The target is non-specific lipid-transfer protein 2 from celeriac (Apium graveolens var. rapaceum).

Target sequence: ATCSAVQLSPCLAAITKNTPPSAACCNKLKEQKPCLCGYLKDPNLKNYVNSPGARKTASSCGVALKC

Starting nanobody, numbered sequentially along the chain: QVQLQESGGGLVAAGGSLRLSCAASGNSFIIISDGWYRQAPGKERELVASIDIGGNTNYADSVKGRFTISRDNAKNTVYLAMASLKPEDTAVYYCAAEVILYSHGGHYFDPPKDYWGQGTQVTVSS

The predicted pose of the binder on its target:
């Protein structure tokens, strides 16, 4: 899969507003699973991928947000 | 930057219909929510309808069942379909969006920021 944090855009409402993630969001998290470690290591993305909202969103979708 | 441009306003008879459009233009942005607000003379601006990137909608009680918000993600355009219009719906309608700008090929995201259109007049005659 192509790795781009922009592909997680369907999750941005859930991540930033603490709303339940949509099916589109969960599907993108699963598609982007091989890329997540890279996003977590990127200091420019940490406010979106290593935040409490991102952890809650990933948990709701059954996706581990870890390296 | 992002610019929002409303269209579709005008004069319509009571009981009639209008569809407002709000097109977002710019480079390297993600809209995470859109809203339509209105302000009648002498009144405060009020939320009419909102829709987020996940498809969740909210409506003011005064418009439920008559107005419908929708998005075309490919065109970055949000719509407000207004039916069964009443004279009390007369107001300037504003499009607003919560936007995240990004750069460096998606490696850098700005904090969310609100953008507003300039407004479009809707006048419902009796």
């Amino acid at each position: 899969a192509t790795c781009s944090a922009v592909q997680l855009s369907p999750c941005l409402a859930a991540i930033t507003k603490n709303t339940p993630p949509s099916a589109a969001c969960c599907n993108k998290l699963k598609e982007q699973k091989p890329c997540l470690c890279g996003y977590l290591k990127d200091p420019n993305l940490k406010n979106y991928v290593n935040s409490p909202g991102a952890r809650k969103t990933a948990s709701s979708c059954g996706v581990a947000l870890k390296c | 930057q992002v610019q929002l441009q409303e269209s579709g306003g005008g004069l319509v008879a009571a009981g009639g219909s209008l569809r407002l459009s709000c097109a977002a233009s710019g480079n390297s942005f993600i809209i995470i929510s859109d809203g339509w607000y209105r302000q009648a003379p002498g009144k405060e601006r009020e939320l009419v309808a909102s829709i987020d990137i996940g498809g969740n909608t909210n409506y003011a009680d005064s418009v439920k069942g008559r107005f419908t918000i929708s998005r075309d993600n490919a065109k970055n355009t949000v719509y407000l379909a207004m039916a069964s219009l009443k004279p009390e719906d007369t107001a300037v309608y504003y499009c607003a969006a919560e936007v995240i700008l990004y750069s460096h090929g998606g490696h850098y995201f700005d904090p969310p920021k609100d953008y507003w259109g300039q407004g479009t007049q809707v006048t419902v005659s009796s």

All structures and changes in binding described here were computed, not measured.

## Variant 1: P112F

Given P112F, the model expected binding far weaker than that of the baseline, the best design so far, which at this point was the starting nanobody. The binder's P112, in CDR3, only grazed the target's Y48. With phenylalanine there, no reliable complex was predicted. The aromatic ring may have been too bulky for this edge of the interface, and proline was kept.

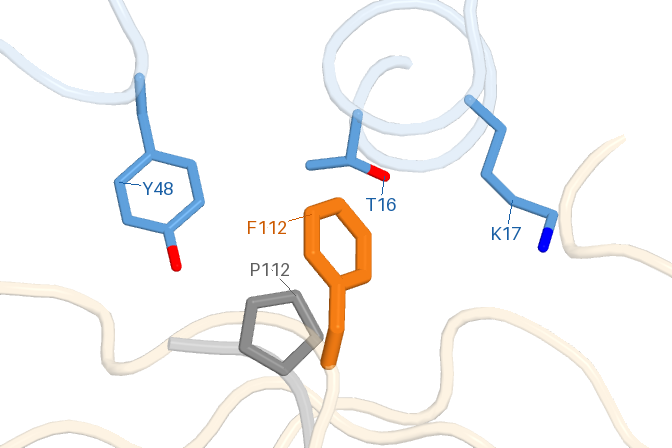
P112F laid onto the earlier design's pose, with the old side chain in gray, the new one in orange and target residues T16, K17 and Y48 in blue. Dashes in these pictures mark polar contacts in a single prediction; the text counts only contacts that most of the models share.

## Variant 2: I32F

If given I32F, the binder was predicted to bind the target far worse. I32, in CDR1, rested against L12 on a target helix, a natural pairing of aliphatic side chains. Phenylalanine is also hydrophobic, yet the model could not place this variant with confidence. A larger, rigid ring probably did not fit the space that isoleucine filled.

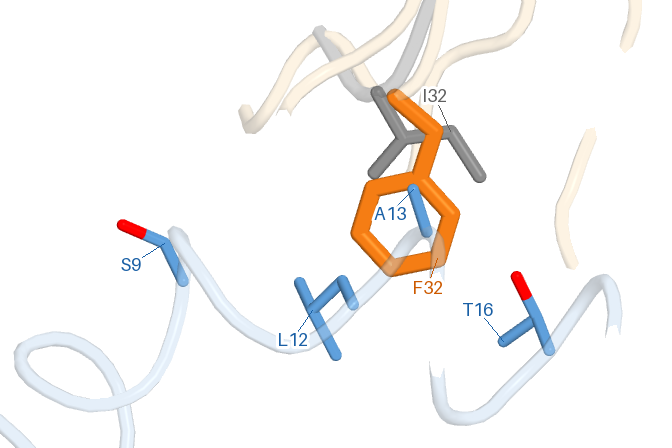
I32F superimposed on the earlier design's pose, with target residues S9, L12, A13 and T16.

## Variant 3: Y102W

Our model estimated that Y102W greatly diminished binding. The binder's Y102, in CDR3, lay against the target's V6. Tryptophan kept an aromatic surface, but no convincing binding mode emerged. This suggested that the site depended on something particular to tyrosine, such as its shape or its hydroxyl group.

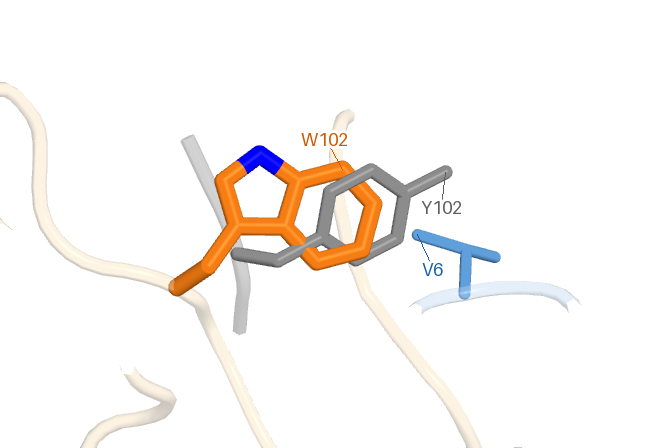
Y102W overlaid on the earlier design's pose beside target residue V6.

## Variant 4: F109L

Once F109L was introduced, the modelled binder held the target much more tightly. F109, in CDR3, had sat against a hydrophobic patch formed by the target's A5, V6, L45 and Y48. Leucine kept the contacts with A5, L45 and Y48 and gave up V6, which the binder's I30 now reached. The smaller, more flexible side chain may have let the two surfaces settle together more comfortably. This variant became the baseline.

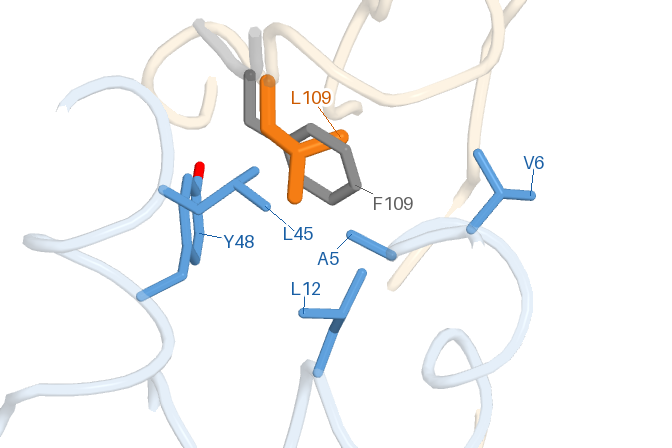
F109L among target residues A5, V6, L12, L45 and Y48.

## Variant 5: D110I

For the D110I variant, predicted affinity fell steeply relative to the baseline. The binder's D110, in CDR3, made a backbone hydrogen bond to the target's Y48, and with isoleucine the model found no dependable pose. Because that bond did not use the aspartate side chain, the effect was probably indirect. A hydrophobic, β-branched residue may have disfavored the loop shape needed here.

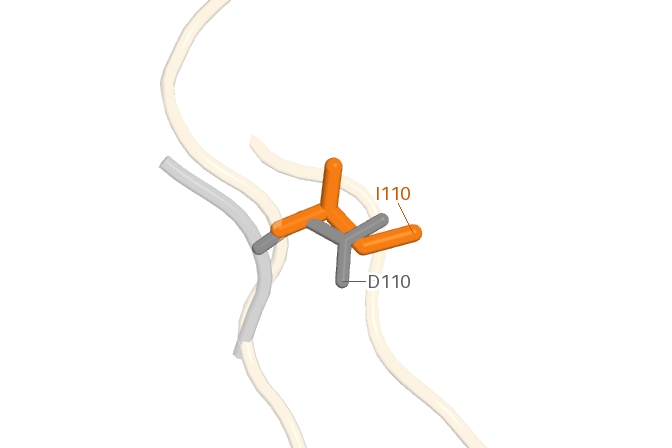
D110I, with no target residue near enough to be drawn.

## Variant 6: D110H

Here D110H raised predicted binding. Histidine made the same backbone hydrogen bond to the target's Y48 as aspartate had, so the contacts did not explain the gain. Unlike isoleucine, both residues are polar and unbranched at the β-carbon, which may have suited the loop. D110H joined F109L in the baseline.

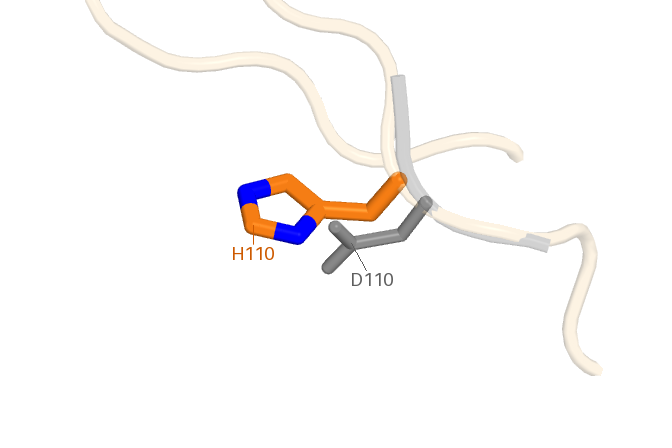
D110H, with no target residue within drawing distance.

## Variant 7: P112I

Given P112I, the model expected essentially unaltered binding. Where proline had brushed the target's Y48, isoleucine leaned on the target's T16, but this new contact brought no clear benefit. Proline was evidently not indispensable, which fitted the idea that phenylalanine's bulk had been the difficulty, although that variant was built on an earlier baseline. P112 was retained.

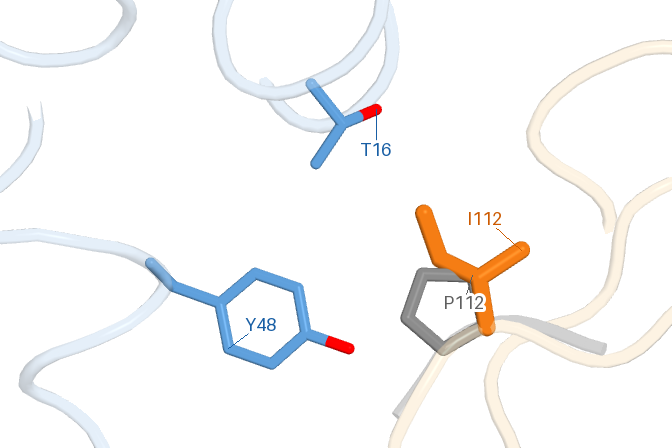
P112I with target residues T16 and Y48.

## Variant 8: P111K

If the binder was given P111K, it was likely to bind the target no differently. Proline and lysine at this CDR3 position both made only glancing contact with the target's Y48. Tolerance of so large a change in flexibility and charge suggested that the side chain contributed little to the interface. The substitution was not carried forward.

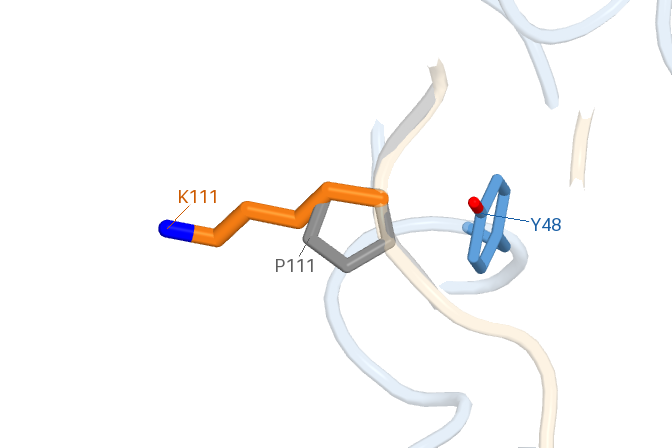
P111K next to target residue Y48.

## Variant 9: Y108F

Our model estimated that Y108F sharply reduced binding. The binder's Y108, in CDR3, lay against the target's polar N44. The substitution removed only a hydroxyl group, yet the predicted complex became unreliable. No hydrogen bond from that hydroxyl to the target had been identified, so its role remained unclear. It may have supported the loop or suited the polar surroundings.

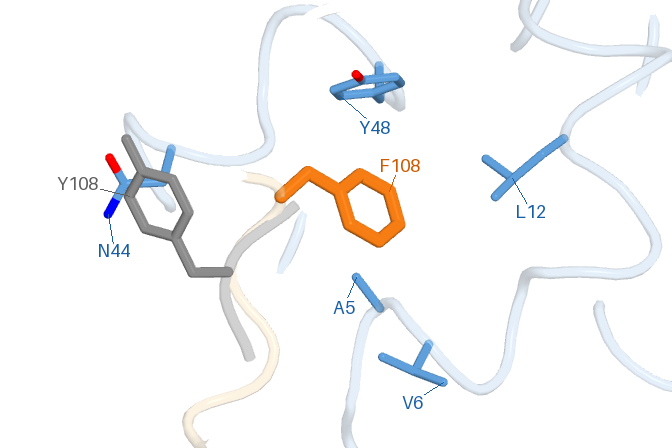
Y108F with target residue N44 and the neighboring A5, V6, L12 and Y48.

## Variant 10: I100L

Once I100L was made, the binder was predicted to hold the target more loosely. At this CDR3 position, leucine touched the target's L12 and Y48 just as isoleucine had. The differences lay nearby: the binder's I32 gained contact with the target's A13, while its L109 lost the contact it made with L12 in the baseline. Moving a methyl branch may have been enough to unsettle the packing around L12, and I100 stayed.

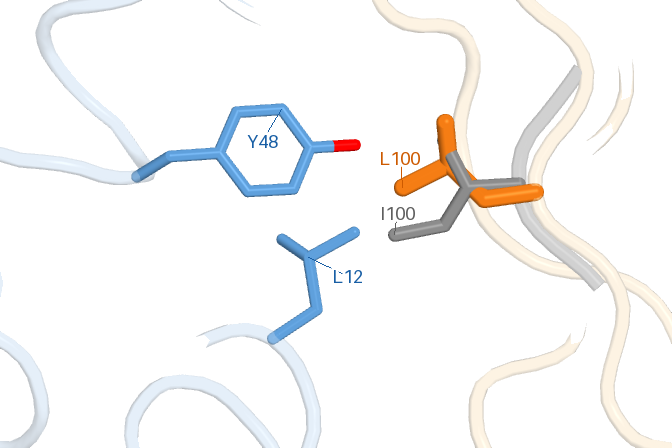
I100L against target residues L12 and Y48.

## Variant 11: D52V

For the D52V variant, computed affinity rose above the baseline. D52, in CDR2, had touched the target's A13 and hydrogen-bonded to T19 in a target loop. Valine instead rested against the target's K17, whose long hydrocarbon stem can partner a nonpolar group.

The binder's I32 also gained contact with A13, while its I30 lost V6 and its I53 lost S9 and P10. One possible reading is that avoiding the cost of partly burying a charged aspartate outweighed those losses. The baseline now carried D52V, F109L and D110H.

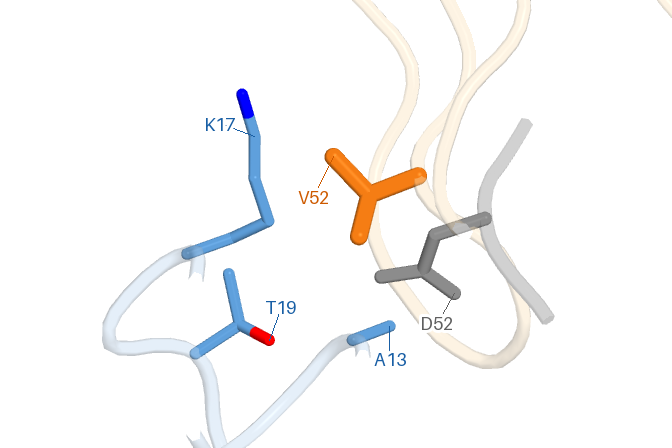
D52V with target residues A13, K17 and T19.

## Variant 12: L109A

Here L109A lowered predicted binding drastically. In the baseline, the binder's L109 nestled among the target's A5, L12, L45 and Y48, and made a backbone hydrogen bond to N44. With alanine, the model no longer settled on a credible complex. A lone methyl group was presumably too small to fill this hydrophobic site.

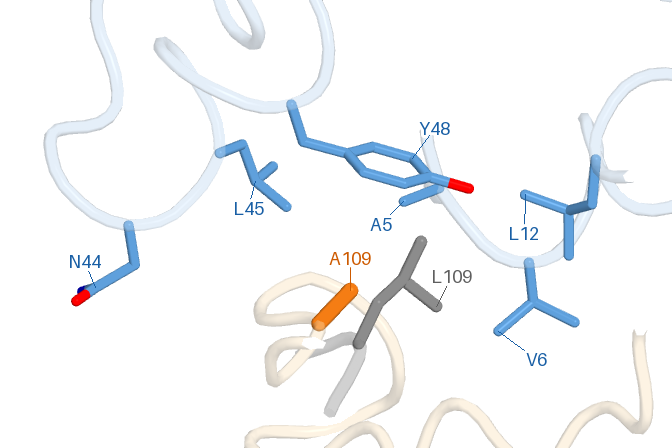
L109A surrounded by target residues A5, V6, L12, N44, L45 and Y48.

## Variant 13: E98R

Given E98R, the model expected greatly diminished binding. The binder's E98, in CDR3, formed a salt bridge with the target's K17, and the arginine variant could not be positioned reliably. Reversing the charge would remove that attraction and put a larger, positive side chain near the lysine, a plausible cause of the decline.

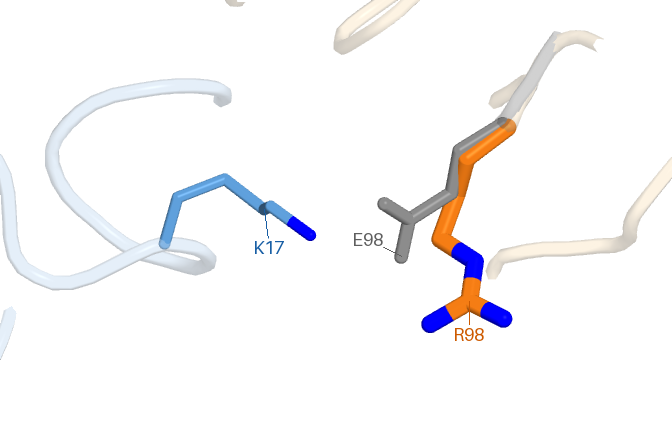
E98R laid onto the earlier design's pose near target residue K17.

## Variant 14: I30L

If given I30L, the binder was expected to bind the target much worse. I30, in CDR1, lay against the target's S9 and L12. Leucine kept S9 but exchanged L12 for V6, farther along the same helix. As with I100L, a swap between isomers cost the binder a contact with L12, suggesting that close packing around this target residue mattered more than hydrophobicity alone.

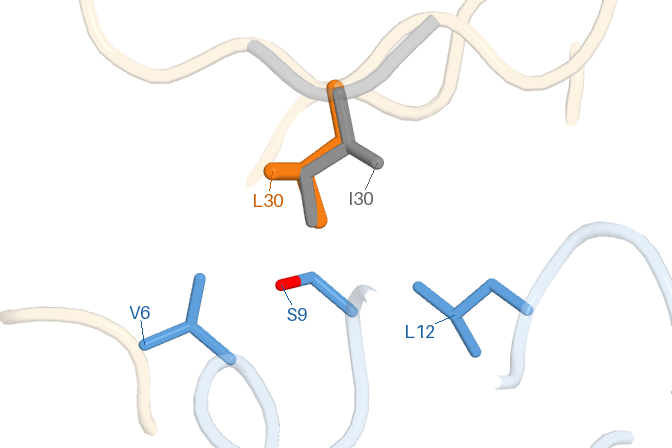
I30L alongside target residues V6, S9 and L12.

## Variant 15: G106I

Our model estimated that G106I severely weakened binding. In the baseline, the backbone of G106, in CDR3, hydrogen-bonded to the backbone of the target's A5 and V6. Isoleucine made no lasting contact with the target, and the binder's L109 also lost touch with L12. Glycine can adopt backbone angles and approach distances that a branched residue cannot, which probably made those hydrogen bonds possible.

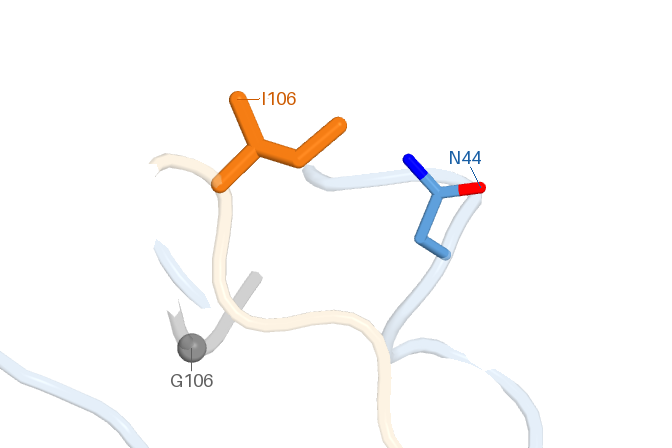
G106I, with the old binder laid onto the new pose and target residue N44 drawn.

## Variant 16: L109F

Once L109F restored the original residue, the modelled binder held the target far more loosely. Phenylalanine touched the target's A5, L12, L45 and Y48, as leucine had, and added V6, but the backbone hydrogen bond to N44 disappeared. The binder's G106 lost its backbone bonds to A5 and V6, and its H107 traded contact with the target's S4 for a hydrogen bond to D42.

The larger ring seemed to gain packing at the expense of the loop's backbone fit. The predicted preference for leucine thus held on both backgrounds, and L109 remained.

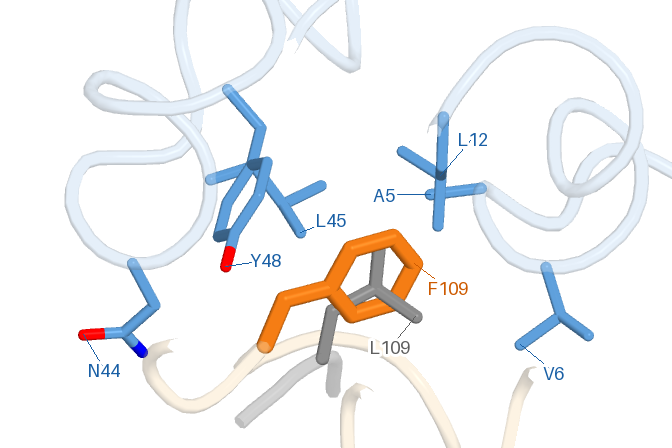
L109F amid target residues A5, V6, L12, N44, L45 and Y48.

## Variant 17: L109T

For the L109T variant, predicted affinity dropped far below the baseline. Leucine's contacts with the target's A5, L12, L45 and Y48 gave way to an uncertain pose. Threonine is shorter and would bring a hydroxyl into largely nonpolar surroundings. Together with alanine and phenylalanine, it pointed to a site that needed a hydrophobic side chain of about leucine's size.

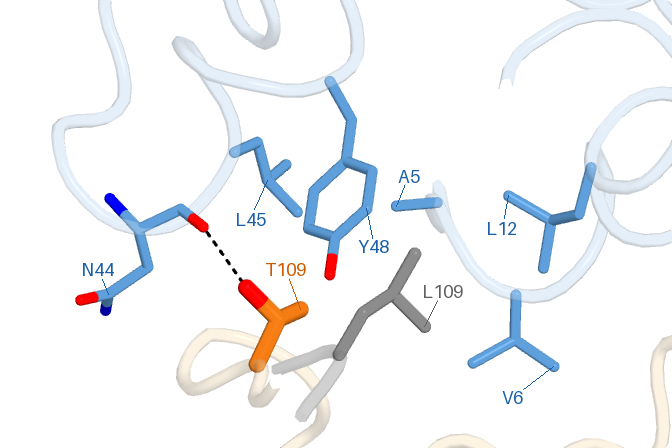
L109T with target residues A5, V6, L12, N44, L45 and Y48.

## Variant 18: Y102K

Here Y102K lowered computed binding substantially. Tyrosine had offered a flat ring to the target's V6, whereas the flexible, charged lysine yielded no trustworthy complex. Since tryptophan had also fared poorly, the position appeared to need tyrosine's particular shape or chemistry, beyond simply a long or aromatic side chain.

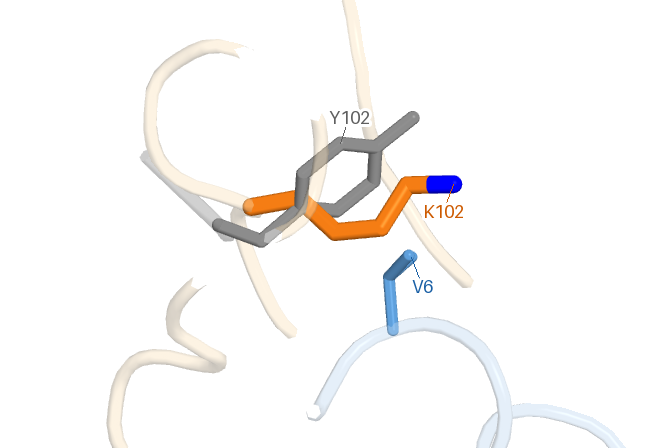
Y102K superimposed on the earlier design's pose beside target residue V6.

## Variant 19: S33E

Given S33E, the model expected binding to stay about the same. The binder's S33, in CDR1, scarcely reached the target's K17, while glutamate lay against it and formed a salt bridge. The binder's E98 already paired with that lysine in the baseline, so another acid may have added too little to repay the cost of shedding water. S33 was kept.

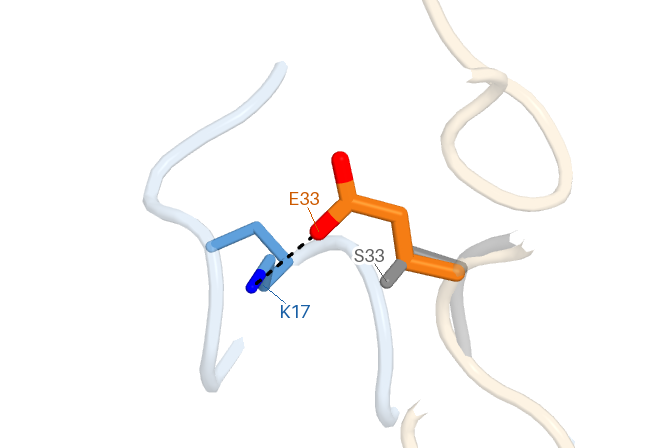
S33E with target residue K17.

## The resulting design and what the predictions favor

The best design overall carried D52V, F109L and D110H. It had a confidently modelled interface and was predicted to bind far better than the starting nanobody.

Final sequence: QVQLQESGGGLVAAGGSLRLSCAASGNSFIIISDGWYRQAPGKERELVASIVIGGNTNYADSVKGRFTISRDNAKNTVYLAMASLKPEDTAVYYCAAEVILYSHGGHYLHPPKDYWGQGTQVTVSS

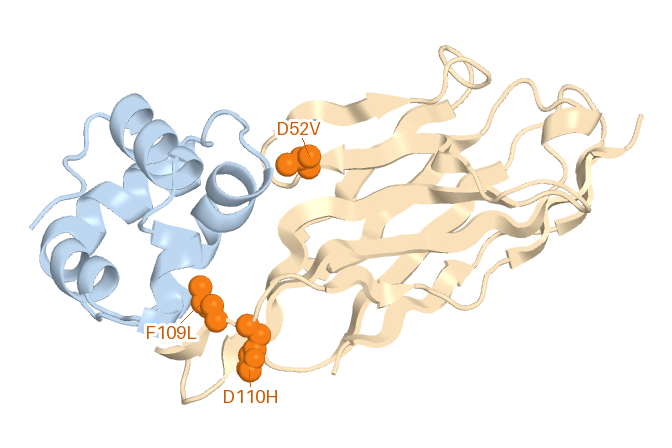
The whole final complex, with the target in pale blue, the binder in pale orange and the side chains that differ from the start as orange spheres.

The predictions favor a binder that closely fits the hydrophobic surface of the target's helices, formed by A5, V6, L12, L45 and Y48. Binder position 109 carries much of this fit and prefers leucine to larger, smaller or polar alternatives. Isoleucines at binder positions 30, 32 and 100 gather around the target's L12, where even conservative substitutions were unfavorable.

In CDR3, the model favors glycine at 106 for backbone hydrogen bonds to the target's A5 and V6, and tyrosines at 102 and 108 against the target's V6 and N44. Position 110 bonds to the target's Y48 through its backbone, with histidine preferred over aspartate and isoleucine disfavored. Positions 111 and 112 are more forgiving, accepting lysine and isoleucine respectively without gain.

The target's K17 is best served by glutamate at binder position 98 and the small, nonpolar valine at 52, while an extra salt bridge from 33 offers no clear advantage. The predictions argue against a positive charge at 98, aromatic bulk at 32, 109 or 112, and any added packing that costs CDR3 its backbone hydrogen bonds to the target.